# Designing a minibinder for ribosomal protein uS11

The target is small ribosomal subunit protein uS11 from Holosporaceae.

Target sequence: MSKKKRVGVKKKSVHKSGKVYIKATSNNTIMTLVSNETKQVIAWCSPGVVNIKGSRKSTPYAAQTAANKLSEKMHEFGMVEVDIVLVGLGSGRDSAMKAIQGNGFRINSVEDRTSFPHNGCKLPRRPRV

Starting binder sequence: WTEEYMDKILEEMAEALEQNPDALEDLEEQGETILEILEEIDKNDGGKNSRAFKKLRKKFRRKFRKLLREARRKLQ

The two are predicted to dock like this:
Amino acid sequence: MSKKKRVGVKKKSVHKSGKVYIKATSNNTIMTLVSNETKQVIAWCSPGVVNIKGSRKSTPYAAQTAANKLSEKMHEFGMVEVDIVLVGLGSGRDSAMKAIQGNGFRINSVEDRTSFPHNGCKLPRRPRV
Amino acid sequence: WTEEYMDKILEEMAEALEQNPDALEDLEEQGETILEILEEIDKNDGGKNSRAFKKLRKKFRRKFRKLLREARRKLQ
């Protein structure tokens, strides 16, 4: 089944499976790539890296642009399978995830690890006995 | 996790700051996130390389904080 996927790009090291941490805050959407094979942080991207400044860093467009940039790096590593970890409820969260999906990766899992919300959201999490 | 990748990440951060000084806040958050991820990986792996891993994480934190301090001086 996976024989249709070939790495046609020269790489010093190949990372076929990785985990993308998408941290979407009210101010920014940052992304960190960790190789599942070596358990190393091998890449990162954020709107600032793509020259998006100020309050525009929190926009869905900024997140999409940064995710596309990270996806290019992921292709250079020969990555084909991706786990997505979502942290936070920022406006760029869905756009970053969609951009990664649109770049042709096999999404193996999506995990929501959003910490307790900081501002204004009510969660029914208090009932620990 | 290797010192080679740590140095590459730090170099990329320094270059991003030269290109866009407004990226300082991004890098503060990015560096903290990397430290959190590295700590999580250390705990989940049962600590087989924990001593070496902790040394690299401490070195990253030190260099990262130096980078931030220098960048803040420029913007002040």

All structures and effects described here come from computation, not from experiment.

## Design 1: Q30D/N44E

Both replacements lie in binder helix 2. Q30 packs against target I30 and W44 and hydrogen-bonds to T32 and the M31 backbone, while N44 has no stable partner.

The Q30D/N44E change is predicted to help binding, and this becomes the working design. D30 keeps the packing and now hydrogen-bonds to target N28 and S46. E44 forms salt bridges with target K19 and R113 and a hydrogen bond to Y21. Placing an acid beside these basic residues probably helps, though either replacement could contribute.

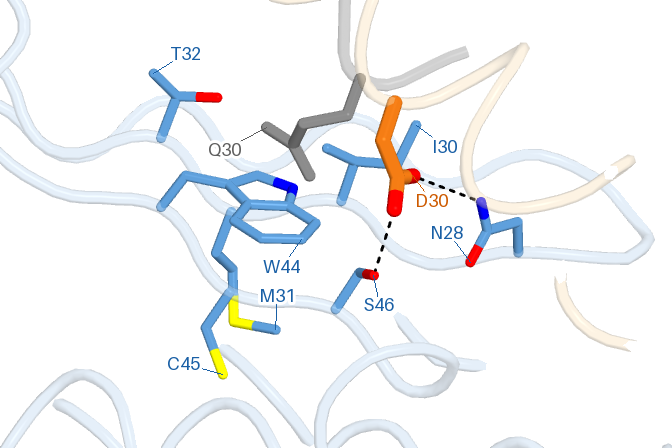
Q30D near target N28, I30, W44 and S46, with the old side chain gray, the new one orange and target residues blue. Dashes in these pictures mark polar contacts in a single prediction; some don't hold up in repeat predictions, and the text doesn't count them.

## Design 2: E29I/D30W

Binder E29 hydrogen-bonds to target T25 and N28 and rests on I30, next to D30 with its bonds to target N28 and S46.

The model predicts impaired binding for E29I/D30W, so the working design stands. I29 packs on target K23 and I30, and W30 on I30, T32 and W44, with a hydrogen bond to T32. The binder shifts, suggesting that added bulk poorly substitutes for the original polar contacts.

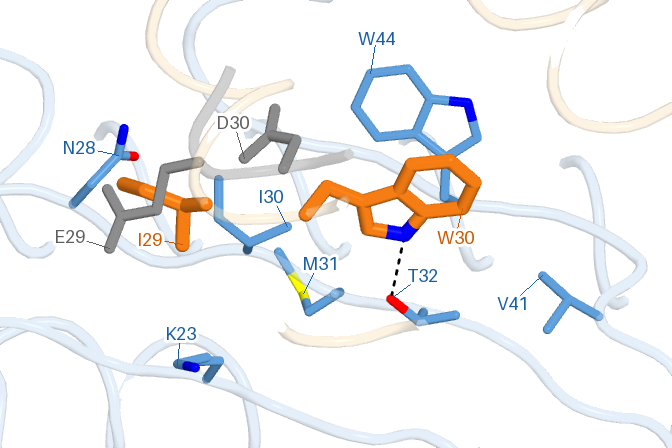
E29I/D30W near target K23, I30, T32 and W44.

## Design 3: T33Y/L38E

In helix 2, T33 lies against target K23 and I30, and L38 against target V41.

Compared with the working design, T33Y/L38E is predicted to roughly preserve affinity, and it is not adopted. Y33 additionally reaches target Y21, and E38 hydrogen-bonds to the target V41 backbone. However, binder E36 loses its salt bridge to target K23, and binder E44 its bond to Y21. Gains and losses may cancel.

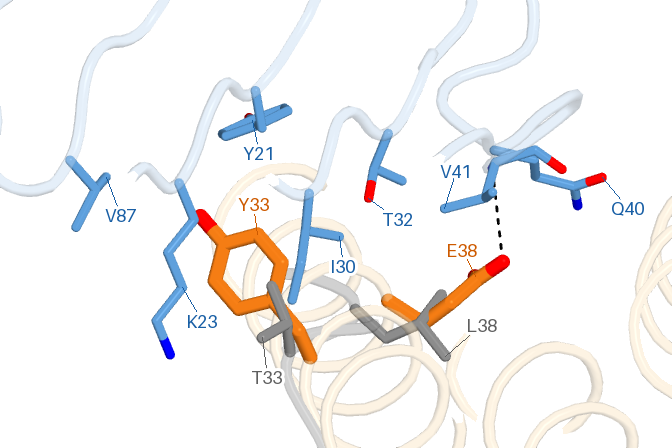
T33Y/L38E near target Y21, K23, I30 and V41.

## Design 4: E29M/E44A

These replacements remove two acids: binder E29, bonded to target T25 and N28, and binder E44, paired with target K19 and R113.

The E29M/E44A change is predicted to hurt binding severely and is discarded. M29 only grazes target N28, and A44 has no lasting contact. The binder moves, and its E40 also separates from target R113. Weaker charge pairing is a likely cause.

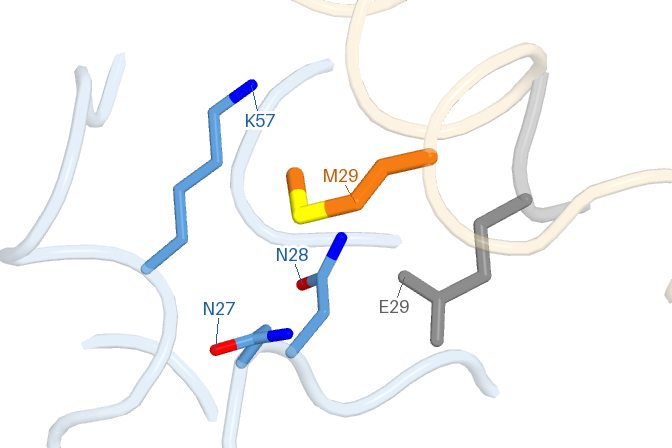
E29M near target N27, N28 and K57, with the working design overlaid on the variant's pose.

## Design 5: I9M/M13F

In helix 1, I9 and M13 both press on target W44, and I9 also touches A43.

Modelled binding is greatly impaired for I9M/M13F, which is dropped. Both new residues still meet target W44, but the A43 contact disappears, and binder Y5 loses target H15 and F77. The new shapes may seat helix 1 less well, despite remaining hydrophobic.

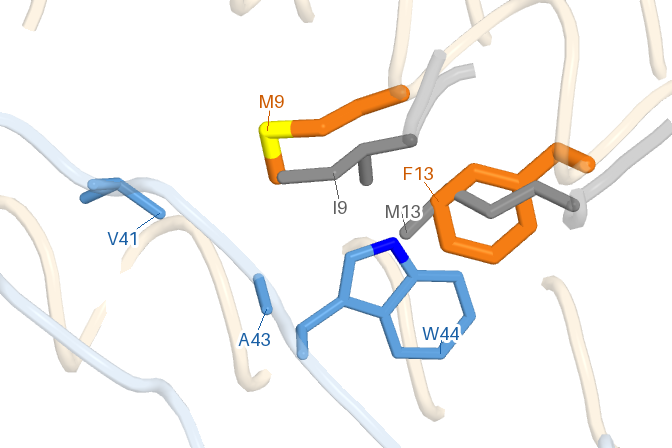
I9M/M13F near target V41, A43 and W44.

## Design 6: L38F/K43P

Binder L38 packs against target V41, while K43, further along helix 2, has no persistent target contact.

L38F/K43P is expected to reduce affinity sharply relative to the working design and is set aside. F38 still meets target V41 and P43 gains no partner, but binder E44 loses its salt bridge to target K19. Proline lacks the backbone NH that helices use for hydrogen bonding, so it may distort this stretch. The larger F38 could also contribute.

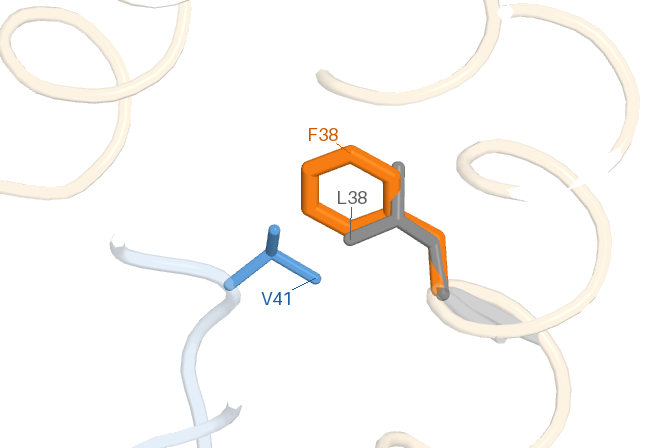
L38F beside target V41.

## Design 7: A23M/T33F/L38M/K43R

Binder A23, in the loop before helix 2, just brushes target G48. T33 contacts target K23 and I30, L38 contacts V41, and K43 has no regular partner.

This change is predicted to help binding, and all four replacements enter the working design. M23 packs on target W44 and G48, and F33 on Y21 and K23. M38 only skims target V41, and R43 remains unpaired. Fuller coverage of the target's aromatic residues may explain the gain, though no replacement is tested alone.

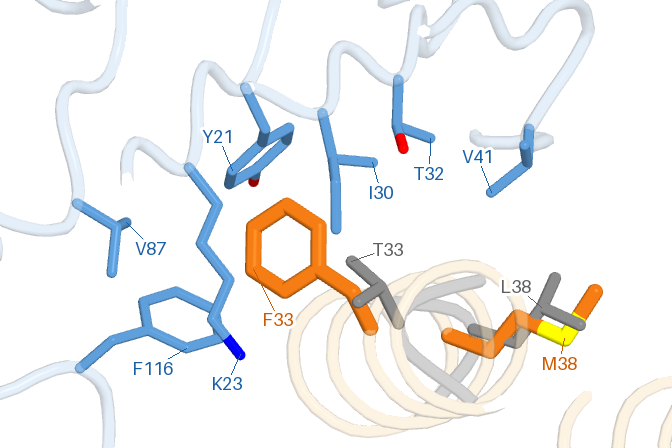
T33F/L38M near target Y21, K23, I30 and V41.

## Design 8: A16I/I37V

A16 in helix 1 touches target V49, and I37 in helix 2 sits on target Y21 and T32.

The model predicts improved binding for A16I/I37V, making this the working design. I16 packs on target W44, while the smaller V37 keeps the Y21 and T32 contacts. Binder E12 and D30 also gain contacts with target W44. Enclosing that tryptophan more fully plausibly outweighs the contacts lost by binder N20.

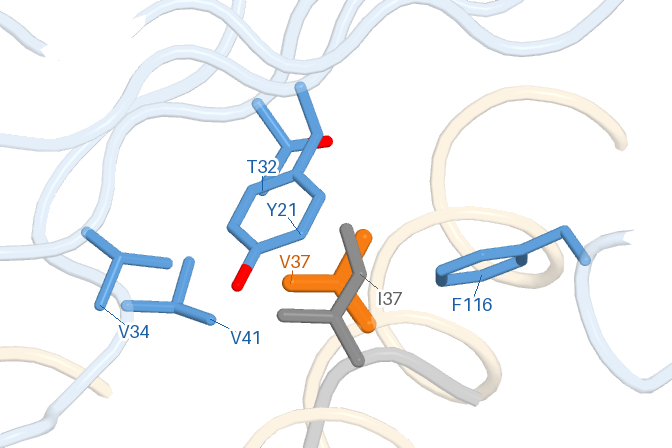
I37V near target Y21, T32 and V34.

## Design 9: I34E/E44Q

Binder I34 packs against target V41 and W44. Binder E44 pairs with target K19 and R113 and hydrogen-bonds to Y21.

Against the working design, I34E/E44Q is predicted to reduce affinity greatly and is rejected. E34 makes only glancing contacts, and Q44 retains just a hydrogen bond to target K19. The binder shifts, and its N terminus loses target Q40. Both adding charge at a hydrophobic patch and removing it beside basic residues are probably costly.

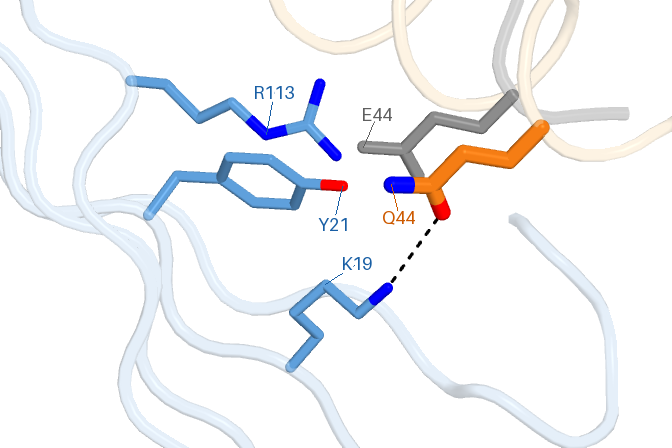
E44Q near target K19, Y21 and R113.

## Design 10: E12Q/F53Q

E12 in helix 1 lies on target W44 and forms a salt bridge with K73. F53 in helix 3 packs against target K39.

The E12Q/F53Q change hurts predicted binding and is not kept. Q12 hardly reaches target W44 or K73, while Q53 hydrogen-bonds to the target K39 backbone. That bond apparently cannot repay the lost charge pair and packing.

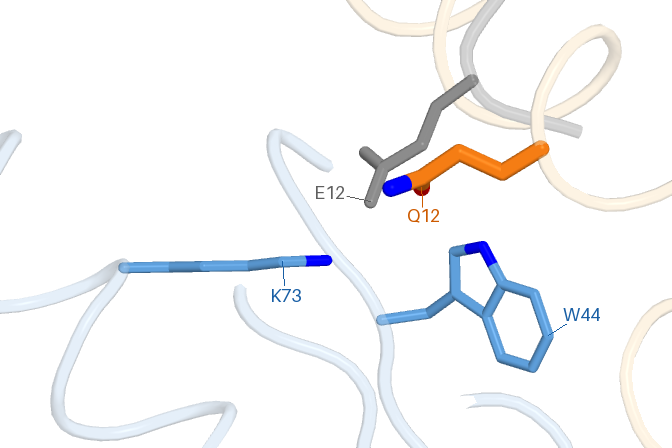
E12Q near target W44 and K73.

## Design 11: Y5W/E29L/E40M/R43Y

Binder Y5 hydrogen-bonds to target H15 and packs on I42 and F77. In helix 2, E29 contacts target N28 and I30, E40 pairs with R113 and touches F116, and R43 rests on P117.

Modelled binding is severely impaired, and the working design stays. The variant cannot be placed reliably on the target, so its contacts offer no explanation. Losing two acids while enlarging Y5 may disturb too much at once.

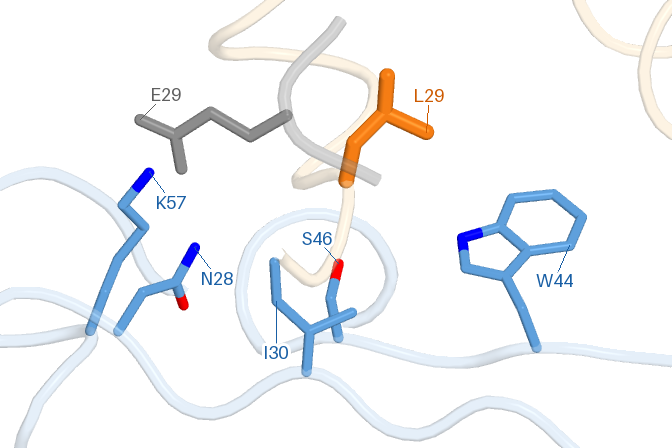
E29L near target N28, I30 and K57, with the variant overlaid on the working design's pose.

## Design 12: E29I/F33Y

Binder E29 hydrogen-bonds to target N28. One helical turn away, F33 covers target Y21, K23, I30 and T32.

E29I/F33Y is predicted to lower affinity far below that of the working design and is discarded. The binder docks differently, with I29 against target V41 and Y33 without a stable partner. Tyrosine appeared tolerable in design 3, so losing E29 is the stronger suspect, although the surrounding sequence has since changed.

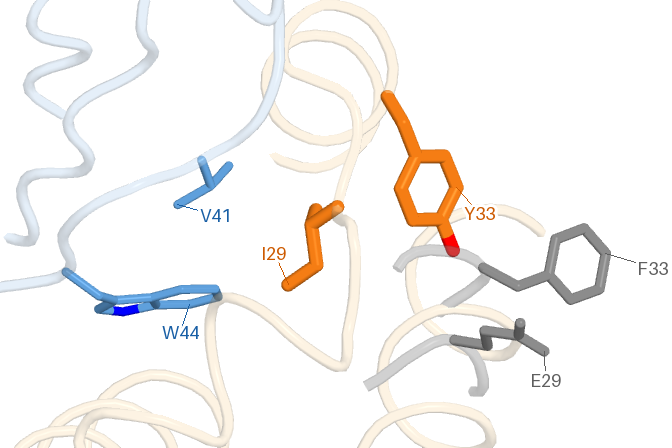
E29I/F33Y with target V41 and W44, the working design overlaid on the variant's pose.

## Design 13: E29K/V37I/I41L/L56Y

Binder E29 contacts target N28 and I30, V37 contacts Y21 and T32, and I41 contacts V34 and K39. L56 in helix 3 grazes target Q40.

This change is predicted to hurt binding and is not carried forward. K29 finds no partner, and L41 loses target K39. I37 keeps the same contacts, and Y56 remains peripheral. Reversing the charge at binder position 29 may be unfavorable against such a basic target.

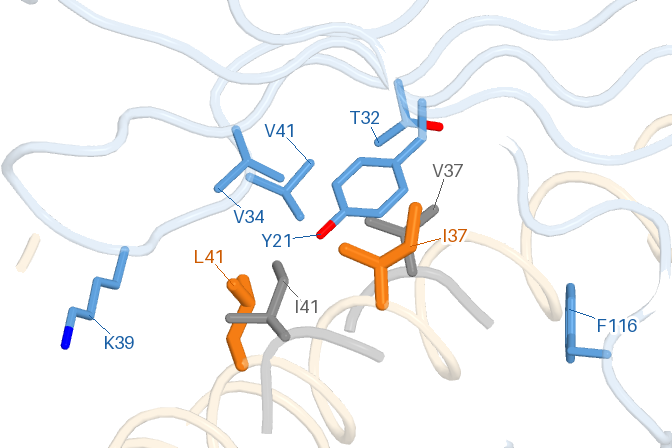
V37I/I41L near target Y21, T32, V34 and K39.

## Design 14: D26N/L27I/D30K/F33W

Along helix 2, D26 pairs with target K57, L27 brushes W44, D30 hydrogen-bonds to W44 and S46, and F33 covers the patch around Y21.

The model predicts greatly impaired binding, so the working design is retained. No dependable bound arrangement emerges. Replacing two acids with an amide and a base probably weakens charge complementarity, but the individual effects cannot be separated.

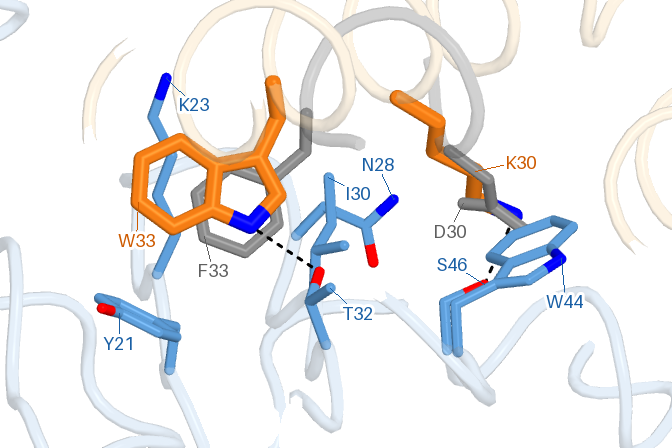
D30K/F33W near target Y21, K23, W44 and S46.

## Design 15: K8R/E11S

Neither K8 nor E11, both in binder helix 1, contacts the target consistently.

K8R/E11S is expected to leave affinity about level with the working design and is not adopted. R8 approaches the like-charged target K12, and S11 remains unengaged. These positions seem too peripheral for the replacements to matter much.

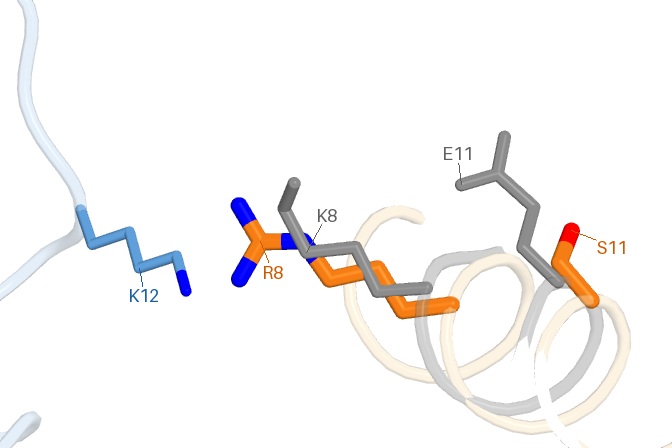
K8R/E11S with target K12.

## Design 16: D30E/E40M

Binder D30 hydrogen-bonds to target W44 and S46, while E40 pairs with target R113 and packs on F116.

The D30E/E40M change is predicted to hurt binding and is dropped. The longer E30 still touches target W44 but bonds to T32 instead, and M40 trades its partners for target Y21. The lost salt bridge may matter, as may the altered reach at position 30.

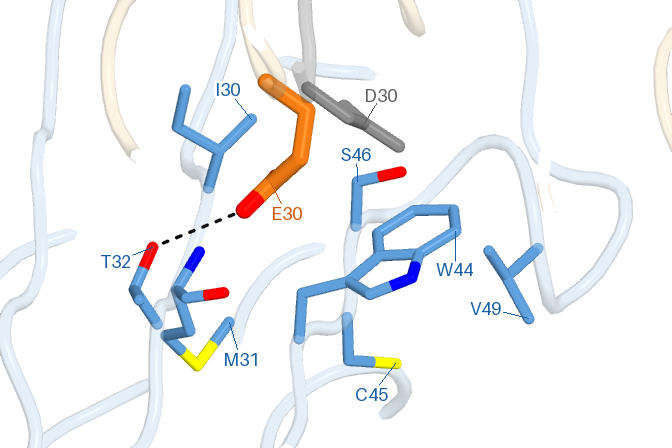
D30E near target T32, W44 and S46.

## What the target favors

The best overall is design 8, predicted to bind far better than the start, with a confidently modelled interface. It carries A16I/A23M/Q30D/T33F/I37V/L38M/K43R/N44E.

Final binder sequence: WTEEYMDKILEEMAEILEQNPDMLEDLEEDGEFILEVMEEIDREDGGKNSRAFKKLRKKFRRKFRKLLREARRKLQ

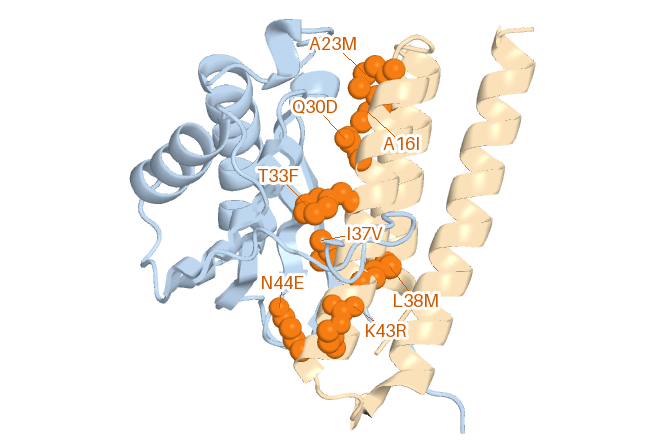
The final complex, with the target pale blue, the binder pale orange and side chains that differ from the start as orange spheres.

The predictions favor nonpolar side chains around target W44, supplied by binder I9, M13, I16 and I34. Binder F33 and V37 cover a second patch around target Y21 and T32, while binder Y5 meets target H15, I42 and F77.

Around this packing, they favor acids facing the target's basic residues: binder E12 with K73, D26 with K57, E36 with K23, E40 with R113, E44 with K19 and R113, and D45 with K39. Binder E29 hydrogen-bonds to target N28, and the short D30 to target W44 and S46.

The predictions argue against replacing E29, D30, E40 or E44, adding bulk at binder positions 9 and 13 together, putting charge at position 34, or placing proline in helix 2. Because replacements always come in groups, these preferences are inferences, best supported where a pattern recurs, as at binder positions 29, 30 and 44.